# Changing a minibinder against a Saprospira ankyrin repeat protein

Our target is an ankyrin repeat-containing protein from Saprospira.

Target sequence: MFKTKNSKYIDKLKRSQNAFIDLQKDVFWVDGRPSFLIKIINILVAKGDLEALYFFKSKISLKILNNVQSKNQKECTLLQKACFYAVKENDNCGLRLKIVQVLLEEGLSKVSIKCTDPIVIAASHRNIELLDILVKFGLDLNKLWKPSIWFRVSPKILKHLEENSSNVPQEVVDYLRELGDDLEKF

Starting binder: MKMTKEEVKKEIKELKSQLEKIMKEMDEEEDDDEDDFDKFVEKEVKMEQIADIGIKLLKLAFYGAMNLE

Predicted structure:
């Protein structure tokens, strides 16, 4: 089959893309695992370096990191770490929240049972913006609805979830109804 | 700036060695709930170094793939 100028250009792009896939693995992978990549991304999350995170995302699909995060069962996942930084650090420009959103957009939604669930992190720290992001991306609220947890959560946060989510247990709804006008005191 | 294929490979190898050393140093440091300001600063410097090296490595890998095959 005779190749055109456009076909030759497309073939060159494919060769460059394949070369990049191979070369980035030589750089960021050890023994068939993205060990350097996951460590670097963890550092970017810890630093709050959104610009560098966007740069990596623009060149490398980060979704593969979801599978490697559970190798060390003592470690929190990227998502859990980003959520902790978002509620613990001064986030004047919303950089930490944007980092959480980037991780979720890349499919890095894995959660370690050794660390606090992202929904519980957001609710217990009264971080409505983080909570809304997590709910938007479909994170499971089940851990929050354990009685030992939701009863300690601010009624304002519980009311927010009732108004913006269909997955609120009836016992929580009843509790909020009984509080009525006292809701603002909490 | 224009680099040869061998220059790219050499720089990648050197940066990977630096990265591995810094990461090993961070893993060996005791992170035992201390409020030592000097250790805090040292950790922040190492984190900055890792980020810089990671960015350089990604730029080199992309450059090599696009220009040198």
């Amino acid at each position: 089959m005779f190749k055109t100028k456009n076909s030759k250009y497309i073939d060159k792009l494919k060769r460059s893309q394949n070369a990049f896939i191979d070369l980035q693995k030589d750089v960021f992978w050890v023994d068939g695992r993205p060990s350097f990549l996951i460590k670097i991304i963890n550092i970017l999350v810890a630093k709050g370096d959104l610009e560098a995170l966007y740069f990596f995302k623009s060149k490398i699909s980060l979704k593969i990191l979801n599978n490697v995060q559970s190798k060390n069962q003592k470690e929190c996942t990227l998502l859990q770490k980003a959520c902790f930084y978002a509620v613990k650090e001064n986030d004047n420009c919303g950089l930490r929240l944007k980092i959480v959103q980037v991780l979720l957009e890349e499919g890095l939604s894995k959660v370690s049972i050794k660390c606090t669930d992202p929904i519980v992190i957001a609710a217990s720290h009264r971080n409505i913006e983080l909570l809304d992001i997590l709910v938007k991306f479909g994170l499971d609220l089940n851990k929050l609805w354990k009685p030992s947890i939701w009863f300690r959560v601010s009624p304002k946060i519980l009311k927010h979830l009732e108004e913006n989510s269909s997955n609120v247990p009836q016992e929580v709804v009843d509790y909020l109804r009984e509080l009525g006008d006292d809701l603002e005191k909490f | 700036m224009k680099m040869t294929k061998e220059e790219v490979k050499k720089e990648i190898k050197e940066l990977k060695s630096q990265l591995e050393k810094i990461m090993k140093e961070m893993d060996e440091e005791e992170d035992d709930d201390e409020d030592d300001f000097d250790k805090f600063v040292e950790k922040e410097v190492k984190m900055e170094q890792i980020a810089d090296i990671g960015i350089k490595l990604l730029k080199l890998a992309f450059y090599g793939a696009m220009n040198l095959e």

All the structures and binding effects here come from computer prediction, not from laboratory measurement.

## 1. Ala61Gly

We begin on the binder's second helix, where Ala61 rests against target Phe20 and Leu23. Ala61Gly is predicted to be very harmful. The model finds no reliable placement for the mutant. Glycine removes a methyl group and loosens helices, and either could matter.

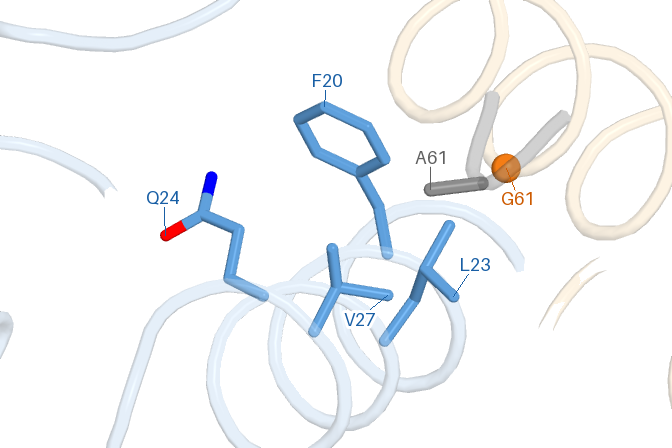
Ala61Gly near target Phe20, Leu23, Gln24 and Val27, with the old side chain gray, the new one orange and target residues blue. In every panel, a dashed line is a polar contact in that particular model; the text follows the consensus of the predictions, so the two can differ.

## 2. Ile50Tyr

On the same helix, binder Ile50 touches target Ile40 and Ile43. With Ile50Tyr, predicted binding is greatly reduced. No dependable complex emerges, perhaps because a large ring with a polar tip fits poorly against these isoleucines.

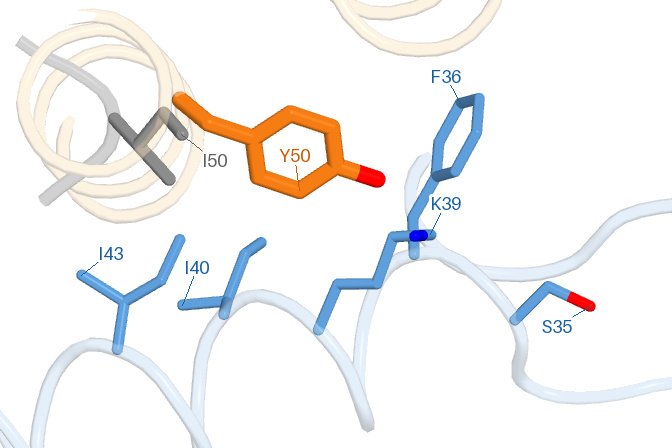
Ile50Tyr beside target Phe36, Lys39, Ile40 and Ile43.

## 3. Met26Leu and Met47Arg

Now take Met26Leu and Met47Arg together. Binder Met26, on the first helix, grazes target Ile43; Met47, on the second, lies against target Ile43, Ala46 and Lys47. Predicted affinity is lower. Leu26 makes no stable contact, Arg47 keeps only Ile43, and binder Ile50 loses target Ile40. Thinner packing may be responsible, though we cannot separate the changes here.

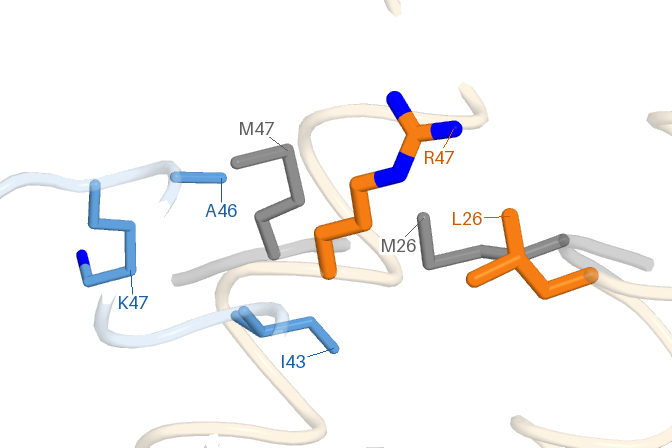
Met26Leu and Met47Arg with target Ile43, Ala46 and Lys47.

## 4. Met47Ile

What about Met47Ile, at the binder position spanning target Ile43, Ala46 and Lys47? This mutant is much less likely to bind, by the model. Isoleucine misses Ala46, and binder Ile50 again loses target Ile40. Being hydrophobic is apparently not enough; a shorter, branched side chain may lack methionine's reach.

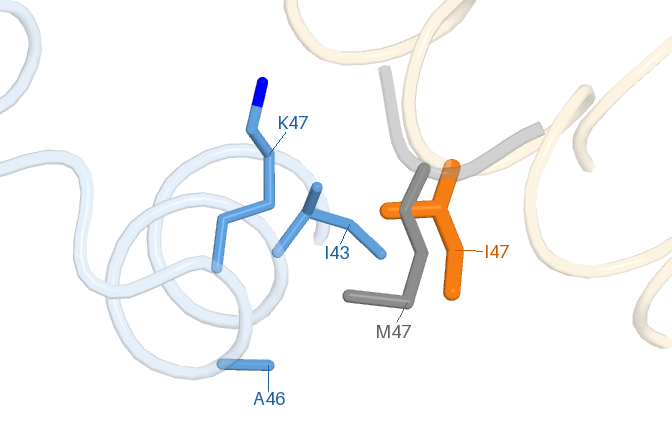
Met47Ile facing target Ile43, Ala46 and Lys47.

## 5. Phe62Val and Ala65Gly

Next come Phe62Val and Ala65Gly, late in the second helix. Binder Phe62 meets target Phe20 and Lys59. Ala65 touches target Ala19 and Phe20, and its backbone hydrogen-bonds to target Ser16. The pair is predicted to impair binding severely. Val62 keeps both partners, while Gly65 loses the hydrogen bond and only brushes Ser16 and Ala19. Both side chains shrink, so either could contribute.

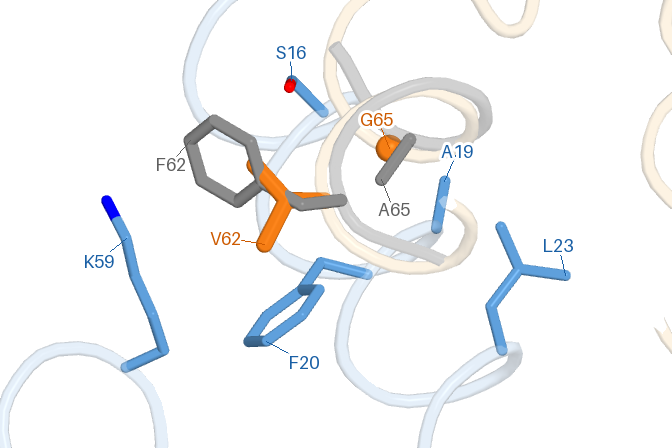
Phe62Val and Ala65Gly near target Ser16, Ala19, Phe20 and Lys59.

## 6. Ile50His and Leu58Gly

This mutant combines Ile50His and Leu58Gly. Binder Ile50 contacts target Ile40 and Ile43, while Leu58 nestles among target Phe20, Phe28, Phe55, Phe56, Lys59 and Ile60. Predicted affinity is far lower, and the binder's position becomes uncertain. Emptying an aromatic pocket could do that, as could putting polar histidine against isoleucines.

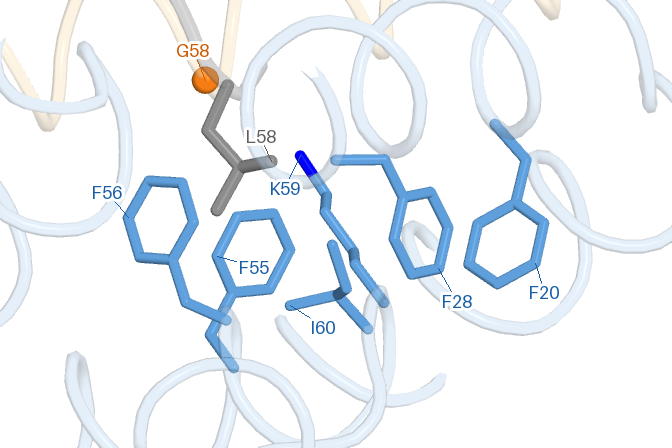
Leu58Gly among target Phe20, Phe28, Phe55 and Phe56.

## 7. Gly54Ile

Gly54Ile adds a side chain midway along the second helix, where the binder lightly touches target Phe28, Ile40 and Phe56. Predicted binding is sharply reduced. The model cannot settle on a complex. The surroundings are hydrophobic, but the helix probably lies too close to leave room for isoleucine.

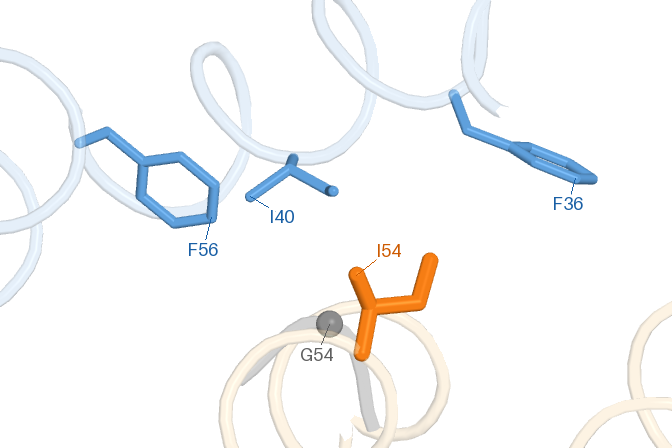
Gly54Ile next to target Phe36, Ile40 and Phe56.

## 8. Met47Arg

Here is Met47Arg alone, replacing the binder methionine that covers target Ile43, Ala46 and Lys47. It is predicted to be very harmful, more so than when paired with Met26Leu. Arginine retains only Ile43, and its positive charge may sit badly near the target lysine. The contacts don't explain the pair's milder result.

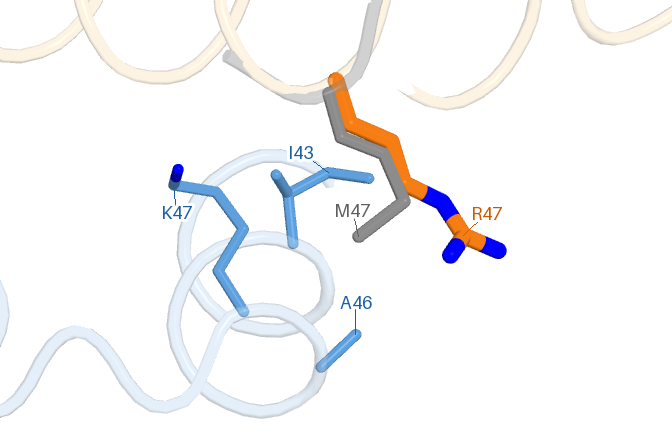
Met47Arg alongside target Ile43, Ala46 and Lys47.

## 9. Ala65His

With Ala65His, we return to the binder alanine beside target Ser16, Ala19 and Phe20. By the model, binding becomes far less likely. There is no trustworthy structure to inspect, but a ring may be too bulky where the backbone comes within hydrogen-bonding distance of the target.

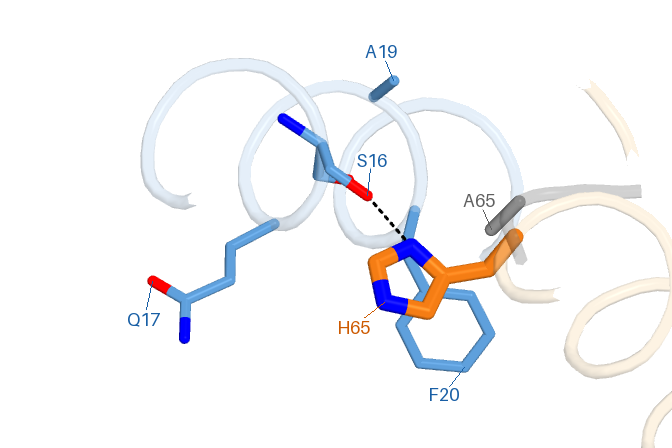
Ala65His by target Ser16, Gln17, Ala19 and Phe20.

## 10. Met23Asn and Leu58Val

Met23Asn and Leu58Val alter one residue on each helix. Binder Met23 leans on target Phe36 and Lys39, and Leu58 fills the phenylalanine-rich pocket. Together they are predicted to impair binding greatly, leaving no convincing arrangement of the chains. Asparagine is short and polar, and valine may underfill the pocket; we cannot divide the blame.

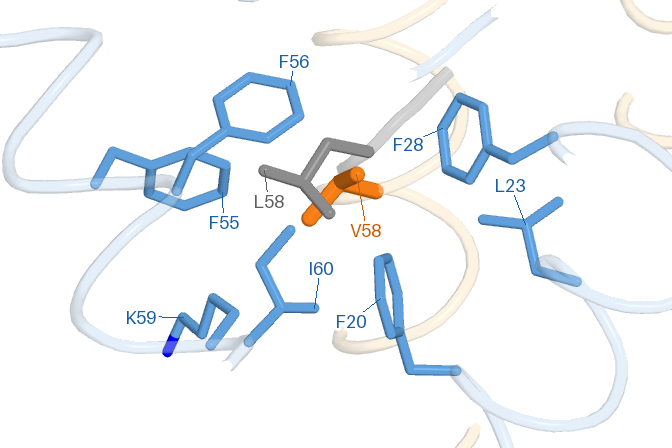
Leu58Val amid target Phe20, Phe28, Phe55 and Phe56.

## 11. Ala61Met

Consider Ala61Met, at the binder site touching target Phe20 and Leu23. Predicted binding is improved, and this mutant becomes the parent sequence. Methionine keeps both partners and also reaches target Gln24, Val27 and Phe28, although binder Ile12 and Met47 give up some contacts. A flexible hydrophobic chain seems to fill space that alanine leaves open, consistent with glycine's poor showing.

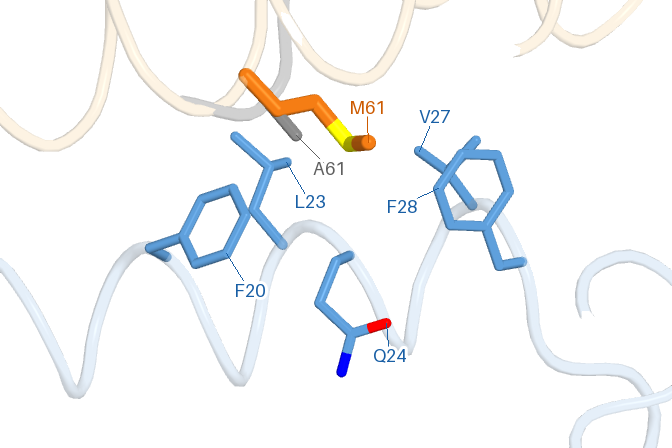
Ala61Met with target Phe20, Leu23, Gln24, Val27 and Phe28.

## 12. Ile12Ala and Ile55Val

On this parent sequence we make Ile12Ala and Ile55Val. Binder Ile12, on the first helix, now just skims target Val27; Ile55, on the second, touches target Ala52 and Phe55. The pair is predicted to be helpful, so both changes join Met61 in the parent sequence.

The smaller residues keep the same partners. Elsewhere, binder Lys5 and Lys9 form salt bridges with target Asp22 and Asp26, and binder Val8 meets target Leu23, while binder Asp27 loses its bridge to target Lys39. Less bulk may let the first helix settle differently, but neither change can claim the credit alone.

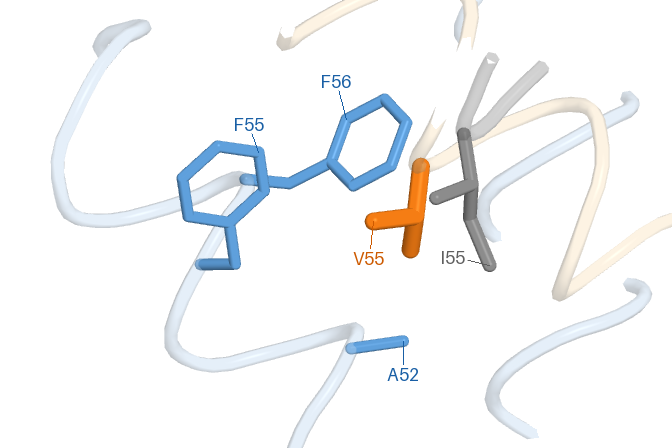
Ile55Val against target Ala52, Phe55 and Phe56.

## 13. Met47Arg and Glu48Ser

Now we pair Met47Arg with Glu48Ser. In the current parent sequence, binder Met47 touches target Ile43 and Lys47, and Glu48 forms a salt bridge with that lysine. Predicted binding is essentially unchanged, and we keep the parent sequence. Arg47 contacts target Ile43 and Ala46, while target Lys47 loses its bridges to binder positions 44 and 48. The contacts don't explain why arginine is tolerated this time; the altered background or Ser48 could matter.

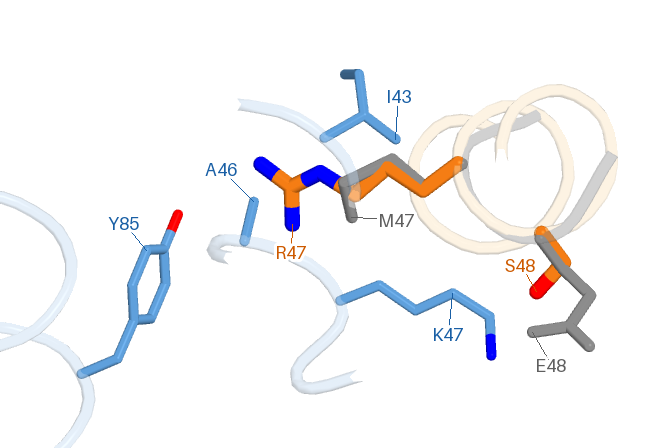
Met47Arg and Glu48Ser near target Ile43, Ala46 and Lys47.

## 14. Lys16Ile

Back on the first helix, binder Lys16 lies against target Val27 and Phe36 and hydrogen-bonds to the Val27 backbone. For Lys16Ile, predicted affinity is much lower. Isoleucine touches both residues, but its side chain cannot donate a hydrogen bond, which probably accounts for the loss.

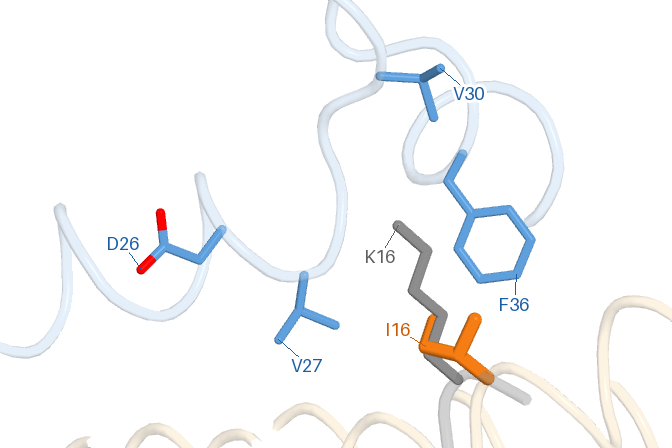
Lys16Ile beside target Asp26, Val27, Val30 and Phe36.

## 15. Met26Gln and Met47Lys

Met26Gln and Met47Lys replace two binder methionines, the first glancing off target Ile43, the second contacting target Ile43 and Lys47. The model makes this mutant far less likely to bind. Gln26 still grazes Ile43, the new lysine keeps only Ile43, and binder Glu44 loses its bridge to target Lys47. Charge repulsion is possible, but arginine's mixed results and the accompanying change leave the cause open.

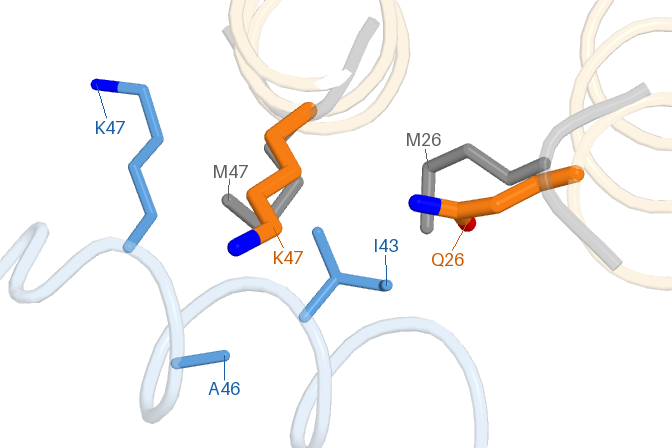
Met26Gln and Met47Lys around target Ile43, Ala46 and Lys47.

## 16. Asp36Gly and Tyr63Glu

Asp36Gly changes a binder loop residue with no lasting target contact, and Tyr63Glu a second-helix residue that brushes target Phe55 and Lys59. Predicted binding is greatly reduced. Gly36 stays clear of the target and Glu63 meets Phe55, but the distant salt bridges from binder Lys5 and Lys9 disappear. Local contacts explain little; the binder may shift as a whole.

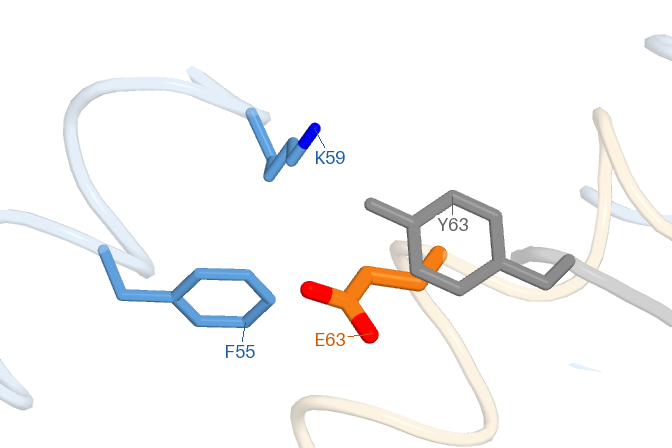
Tyr63Glu near target Phe55 and Lys59.

## What this target wants

The best design is mutant 12, which carries Ile12Ala, Ile55Val and Ala61Met and has a confidently predicted interface.

Final binder: MKMTKEEVKKEAKELKSQLEKIMKEMDEEEDDDEDDFDKFVEKEVKMEQIADIGVKLLKLMFYGAMNLE

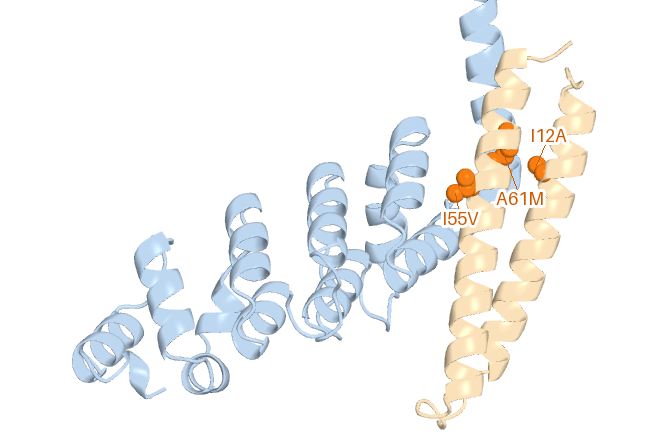
The final complex, with the target pale blue, the binder pale orange and side chains that differ from the start as orange spheres.

The predictions favor a hydrophobic second helix against the target's phenylalanines. Binder Met61 supplies reach, with Leu58 and Phe62 packing alongside, though those two are only ever changed in pairs. Positions 54 and 65 appear to need small residues, glycine and alanine respectively. Toward target Ile43, the model favors Ile50 and Met47, with arginine at binder position 47 tolerated in just one combination.

On the first helix, the predictions favor Lys16 for its hydrogen bond to the target backbone. The preferred design also places binder Lys5 and Lys9 opposite target Asp22 and Asp26, and pairs the smaller Ala12 and Val55.

What should we avoid? By the model, bulk at binder positions 54 and 65, rings at 50, glycine at 61 and, probably, a shorter side chain at 58. Added hydrophobic bulk is predicted to help where there seems to be room for it, as at position 61.